Shaping a minibinder against a Spirochaetales histidine kinase

The target is a histidine kinase from Spirochaetales, or possibly one domain of it: MGENVPVLLVEDDDALRLGLRDYLQQRGYVVLVASDGVGAIKHLLDHKVALVVTDYRMPALGGEYWIRFLQTFCPTLPVLVTSSFLRHGIAVPFPVIYKPCEFRDVEERIREMLAAAPSAGAGDPGGSCER

The starting minibinder is: LEEELKEAKDYADIFENLEKNFSKDFKPYAGLLAKYKEVRAKLLASKDDEELFKKYKKEFKKVVKEIAEVIAKELAELAKTLTKEELKKIFKAN

Predicted starting complex, target first:
């Protein structure tokens, strides 16, 4: 962990978004935030990002399209999905933490995923957003 | 306030870039960017009047949300055909 590559947090609930951001920052993470998929894409285009934590349901650019965007344009980027409620039979191709959940559980999962990820060498900036 | 203005400018830039590059059927949204610019100007001019500032901040948030929803709808329709270079052009600041 010699690089402070940001984690991107995408969450439409202001209190949850800022609360989790503050928690992770106190734990030493650099955190970018967005309230929807549009802001999230902007960050992904402008910054190298080590991991995305994203809500599934968001009012603008969320749900299946947002997940498909991440798979298409950022195929090697680790993604952790948070969900208040997933309908039975809905599959997402990423790890899921179900809400309600504690911030420490989210951070533990982030740490596990970052430890398992390939080294972000010079040739893999921002999770390889390719098409 | 400054963070909100930055985010709103990013959304307005994206909207404008979508309009420029995909303008054939953008007519239903033609006044939205102008409304954003009008409300932004009113918001900035009202900094010294607490009641007026609150009013225009509400209007500002509403118009920015409408812009974000249009962007999301248009991106969802274009996603199957967009290249990464086109996406970068749509999201370019300025």

All structures here are computational predictions, and every outcome is judged from the modelled interface rather than measured.

The first step, A79E/K80Y in the binder's third helix, is predicted to bind much more weakly than the starting design, which serves as the template. Both original residues make backbone hydrogen bonds to target R131. Larger side chains may disturb that close approach, but the variant has no reliable pose to show it.

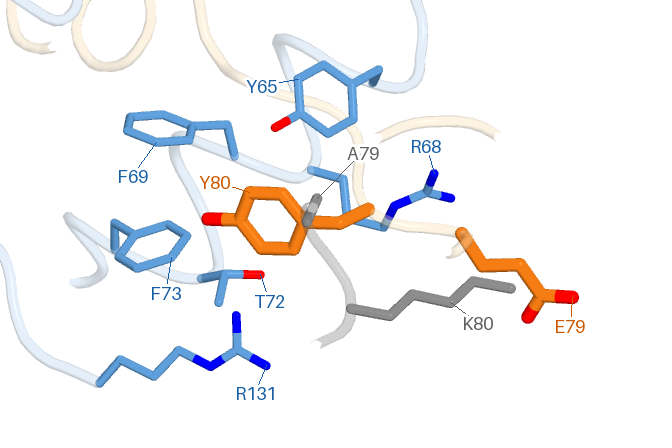
A79E/K80Y overlaid on the earlier pose near target Y65, R68, F69, T72, F73 and R131, with old side chains gray, new ones orange and target residues blue. These views use one predicted model apiece and draw its polar contacts as dashes; a bond that most other predictions lack is treated as absent in the text.

L87F, in helix 4, is expected to reduce affinity. The leucine nestles against target L45, F69 and F73, whereas the variant cannot be placed with confidence. Phenylalanine is also hydrophobic, so its larger, flatter shape is the likely problem.

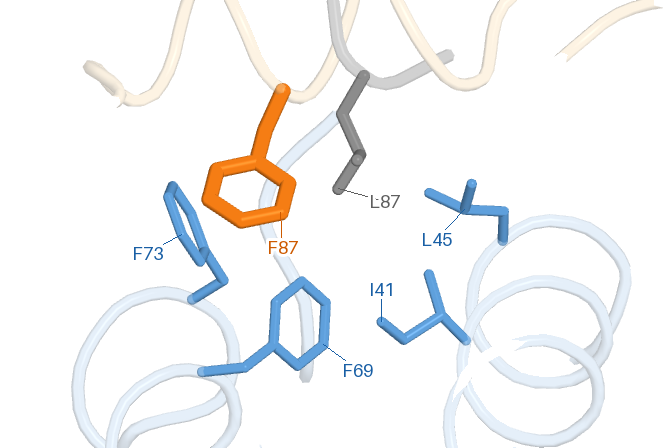
L87F with target I41, L45, F69 and F73.

K80D/F91H comes out far behind in the prediction. Binder F91, in helix 4, lies against target V38, I41, K42 and L45, a mostly nonpolar patch that should suit a polar histidine less well. With no dependable pose, and the R131 partner K80 also replaced, the cause remains open.

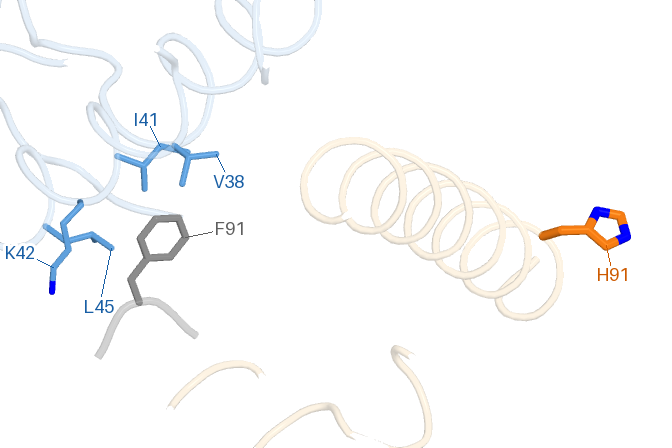
F91H overlaid on the earlier pose, with target V38, I41, K42 and L45.

A68P/A72K/L82V/F91W is predicted to impair binding severely, leaving no clear docking position. Proline tends to break a helix, here helix 3, and lysine puts a long, charged chain where binder A72 meets target A60 and L61. Either could be responsible, as could the smaller loop residue at 82 or the bulkier ring at 91.

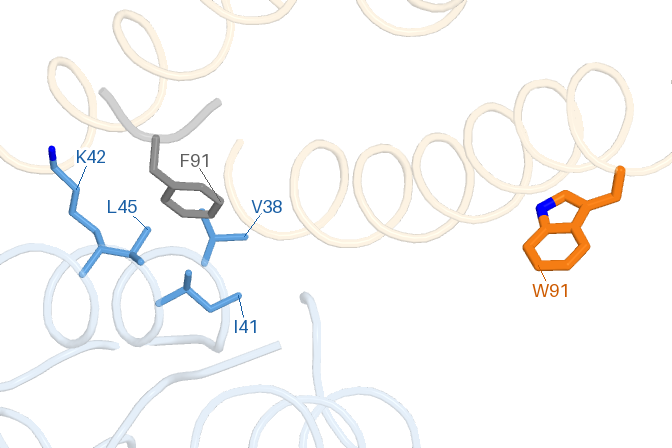
F91W overlaid on the earlier pose, with target V38, I41, K42 and L45.

With A76G/L82Y/F91L/K92R, predicted binding is far weaker and the pose uncertain. Glycine removes the methyl group that binder A76 sets against target Y65, and leucine offers the nonpolar patch less surface than F91 does. The two loop substitutions cloud the picture further, although K92 has no lasting target contact to lose.

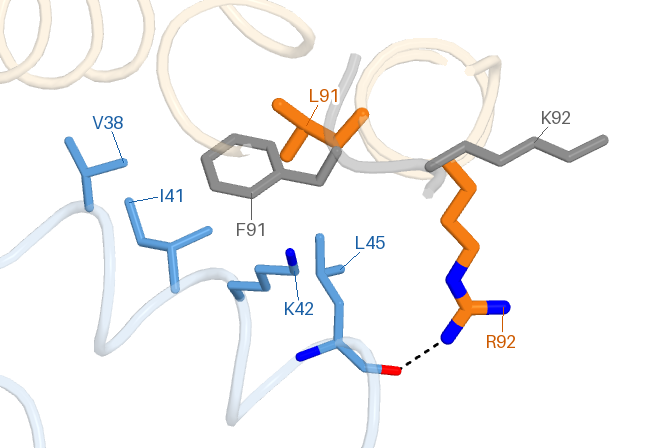
F91L/K92R with target V38, I41, K42 and L45.

A76N/F91Y is expected to reduce affinity sharply. Both substitutions add polar groups at nonpolar contacts, an amide by target Y65 and a hydroxyl by the patch around target I41. Burying such groups without hydrogen-bond partners is costly, though the unresolved pose leaves this an inference.

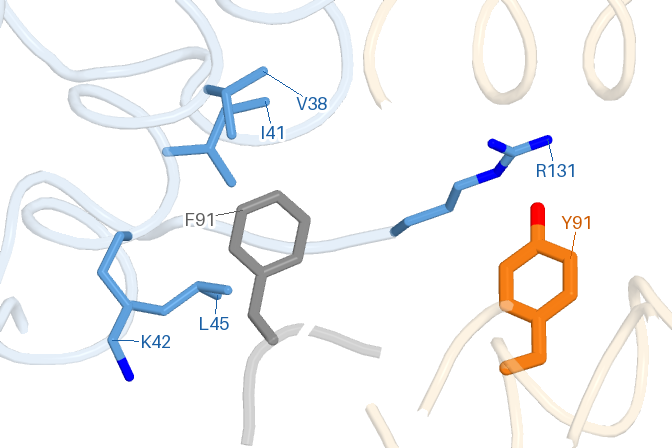
F91Y overlaid on the earlier pose, with target V38, I41, K42, L45 and R131.

K84Q, in helix 4, falls far behind the template in the prediction. The lysine rests against target C129, near the end of the chain, and hydrogen-bonds to its backbone. Glutamine is shorter and uncharged and may not sustain that contact, but no trustworthy pose is available to check.

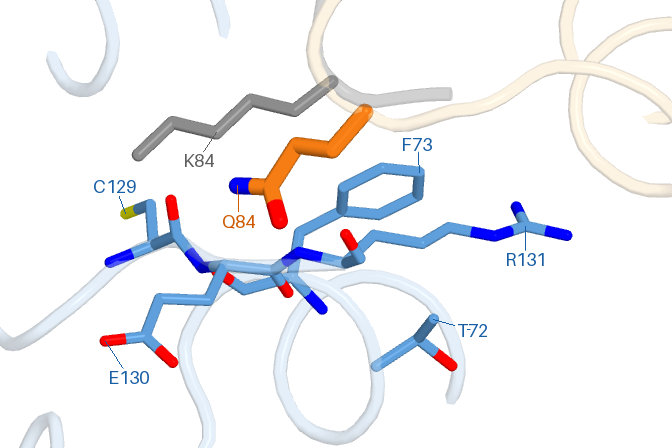
K84Q overlaid on the earlier pose, with target T72, F73, C129, E130 and R131.

A68L/I71V/L82E/A93L is predicted to bind much more weakly, with no settled pose. It adds bulk where binder A68 grazes target D36, V38 and A60, trims the isoleucine touching target V38, and puts a charge in the loop before helix 4. A93 has no consistent contact, and the individual effects cannot be separated.

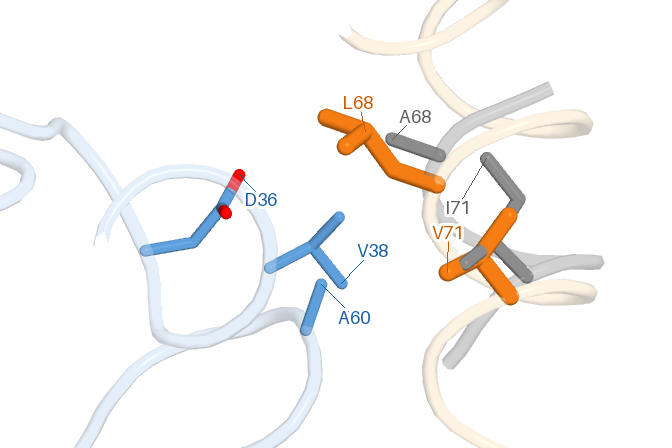
A68L/I71V with target D36, V38 and A60.

L82D alone is predicted to impair binding greatly, and the placement again becomes unreliable. Binder L82 hydrogen-bonds to target R131 through its backbone, which aspartate could also do, so that contact does not explain the loss. The leucine side chain may help to position the loop.

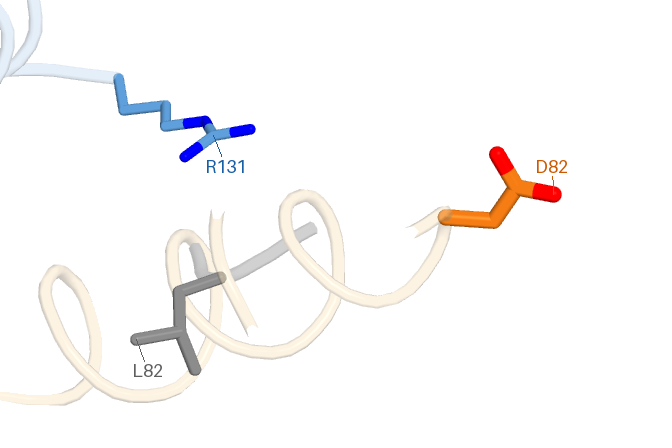
L82D overlaid on the earlier pose, with target R131.

In the same loop, T83I comes out behind in the prediction. The threonine only brushes target F73 and R131, and the variant's pose is doubtful. Such light contacts say little, though the lost hydroxyl might help to cap the start of helix 4.

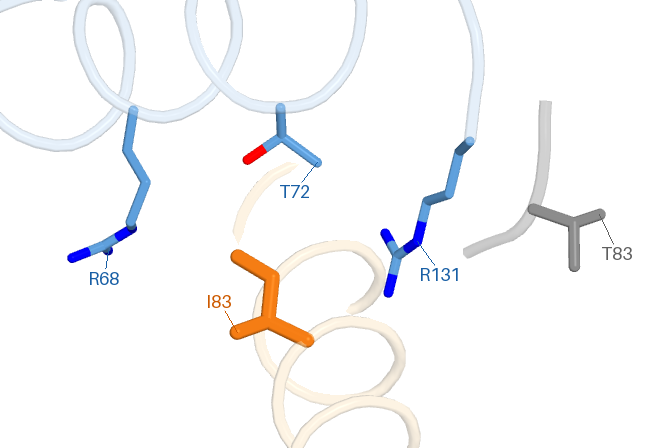
T83I overlaid on the earlier pose, with target R68, T72 and R131.

A30T/A72G is predicted to bind more tightly and becomes the template. Loop position 30 has no regular target contact before or after. In helix 3, alanine's contact with target A60 and L61 gives way to glycine's faint touch on V38 and L61. Losing the methyl may let the helix settle closer, but the contacts do not establish this, and neither substitution is tested alone.

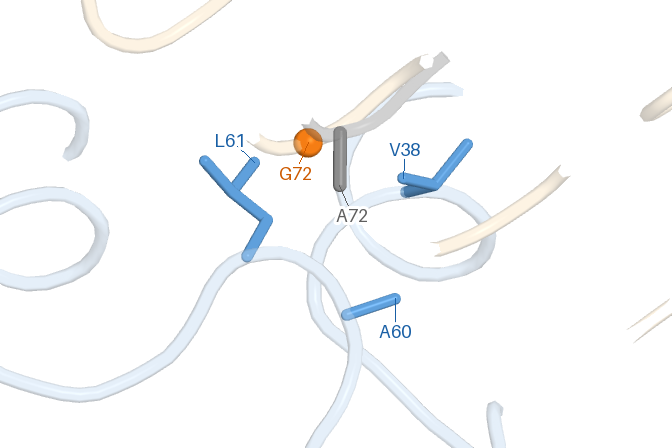
A72G with target V38, A60 and L61.

K65Y/E69N/L75A/A76R, all in helix 3, is expected to reduce affinity markedly and yields no credible pose. In the template, binder K65 stays clear of the target, E69 skims target P59 and A60, and L75 skims I41 and L61. The firmest contact is A76 against target Y65, where arginine may be too large, though any of the four could contribute.

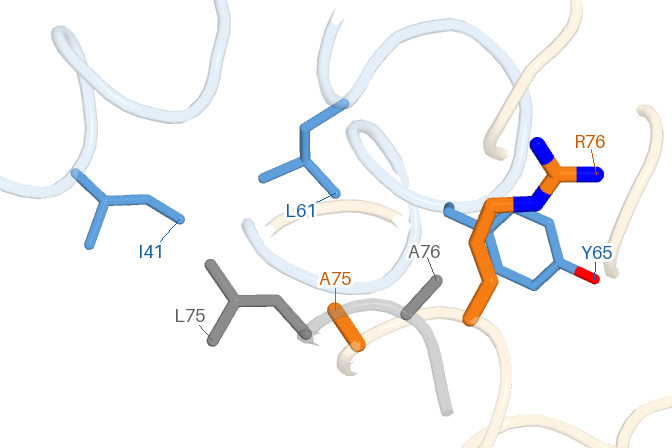
L75A/A76R overlaid on the earlier pose, with target I41, L61 and Y65.

E7S, in helix 1, is predicted to improve binding greatly and is carried forward. The glutamate hydrogen-bonds to target S35 but also holds its negative charge close to target D36. Serine gives up the bond and only grazes D36, so relief of repulsion is the likely benefit. The pose shifts as well. Binder D10 now forms a salt bridge with target K42 in place of a simple contact, Y11 reaches target A60, and I14 meets target V38, while binder I71 and L87 lose touch with V38 and F69, respectively. A hydrogen bond can evidently be worth giving up when it comes with an unfavorable charge.

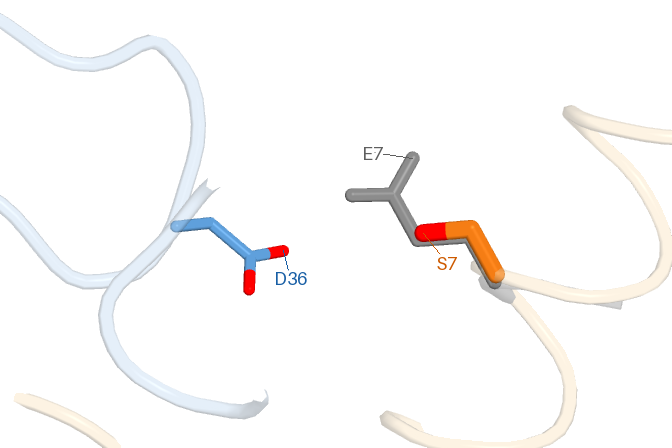
E7S beside target D36, with the old binder overlaid on the new pose.

L82V/T83R/K84Y/F91Y comes out far behind this template in the prediction. Binder L82 now lies against target F73, with T83 at the edge of that ring, K84 against target L45, and F91 against V38, I41 and L45. Altering them together plausibly upsets the fit to this hydrophobic surface, but the variant's placement is too uncertain to say how.

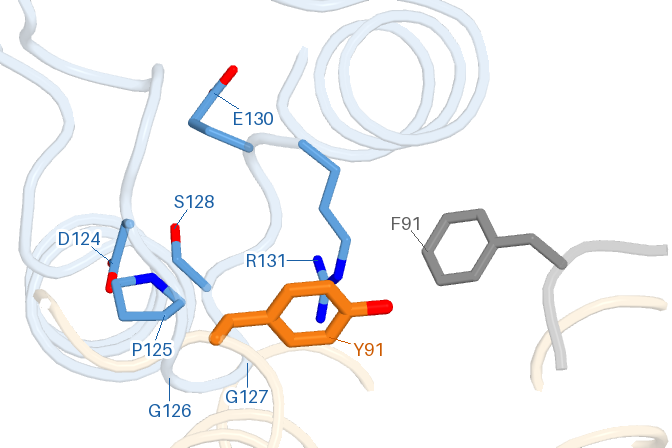
F91Y overlaid on the earlier pose, with target D124 to S128, E130 and R131.

Y11L/A68S/E77D/K92E is expected to enhance affinity, and all four substitutions enter the template. In helix 1, leucine keeps the contact with target A60 but gives up tyrosine's contact with V38 and hydrogen bond to D36. In helix 3, S68 trades alanine's contact with A60 for a hydrogen bond to the backbone of target L61, and D77 preserves the salt bridge to target R68. Position 92 stays off the interface. Binder I71 also gains contact with L61, and F91 with target K42. The serine's bond is an attractive explanation, but the gain belongs to the set.

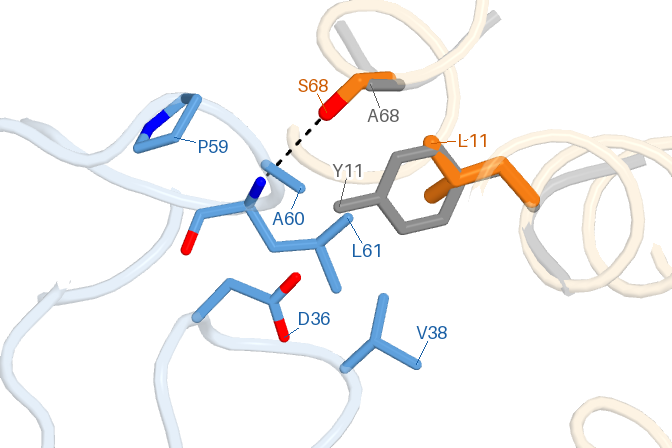
Y11L/A68S with target D36, V38, P59, A60 and L61.

K73Q, in helix 3, leaves predicted binding essentially unchanged and is not adopted. Both side chains lie against target Y65, suggesting that this contact needs no positive charge.

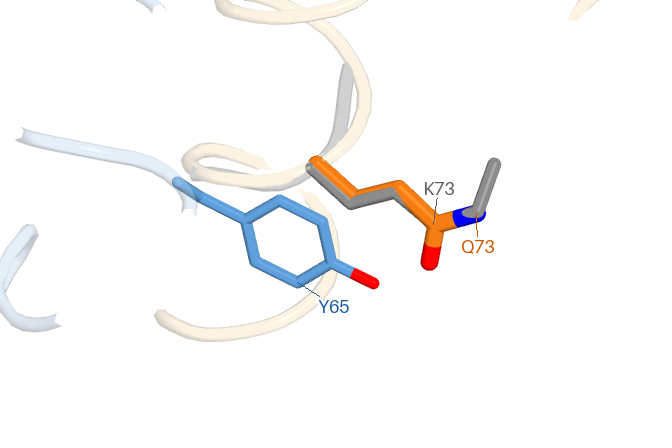
K73Q with target Y65.

D77K/L87W is predicted to bind far more weakly. The charge reversal at 77 abolishes the salt bridge to target R68. Tryptophan still touches target L45, F69 and F73 but no longer I41. Binder K73 and A76 lose target Y65, L75 loses F69, and binder E3 comes near the like-charged target D14. The large ring may wedge helix 3 away, in keeping with L87F, although the lost salt bridge could matter as much.

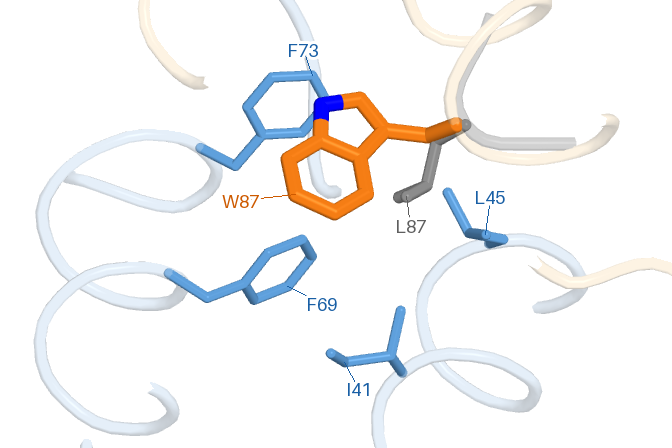
L87W with target I41, L45, F69 and F73.

K73R/L82P is predicted to impair binding substantially. Arginine still meets target Y65 and proline still meets target F73, and binder L11 even gains contact with target V38. However, binder L75 and A79 lose target F69, and the D77 salt bridge to target R68 breaks. Proline may reshape the loop and displace helix 3, or arginine may disturb the region beside R68.

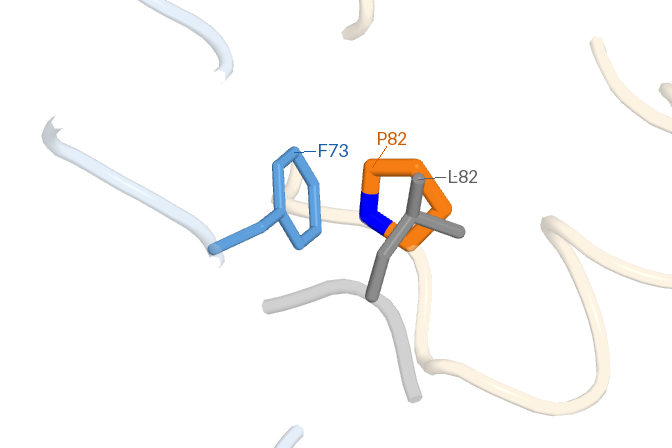
L82P with target F73.

The best design overall carries E7S/Y11L/A30T/A68S/A72G/E77D/K92E. It has a confidently modelled interface and is predicted to bind much more tightly than the start: LEEELKSAKDLADIFENLEKNFSKDFKPYTGLLAKYKEVRAKLLASKDDEELFKKYKKEFKKVVKEISEVIGKELADLAKTLTKEELKKIFEAN

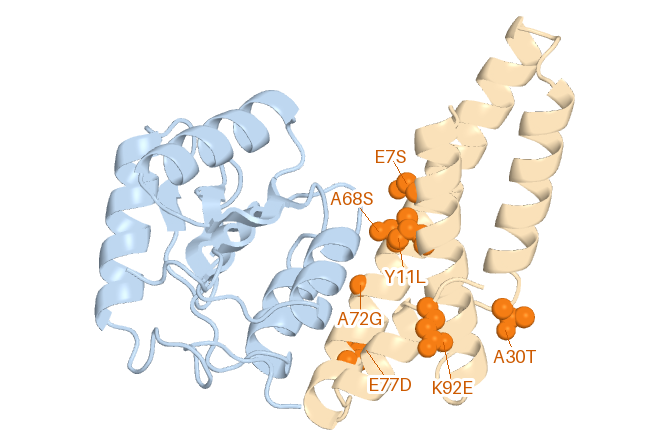
The final complex, with the target pale blue, the binder pale orange and side chains that differ from the start as orange spheres.

For this target, the predictions favor well-fitted nonpolar side chains over its helical residues V38, I41, L45, F69 and F73. Binder L87 and F91 carry much of this contact, supported by I14, L75, A79, L82 and the long lysine chains at 84 and 88. Aromatic rings at 87 fare poorly, as does every variant replacing L82 or K84. The same holds for A76, against target Y65, and for F91, though these two are only ever changed alongside other positions.

Around that core, the predictions favor acidic binder residues at 10 and 77 facing target K42 and R68, a small neutral residue at 7, and backbone hydrogen bonds from 79 and 80 to target R131. By the target's A60 and L61, the best design uses nonpolar L11 and I71, a hydrogen-bonding serine at 68 and glycine at 72, while position 73 accepts lysine or glutamine. The things to avoid appear to be negative charge beside target D36, extra bulk at 87, and disturbance of the loop joining helices 3 and 4.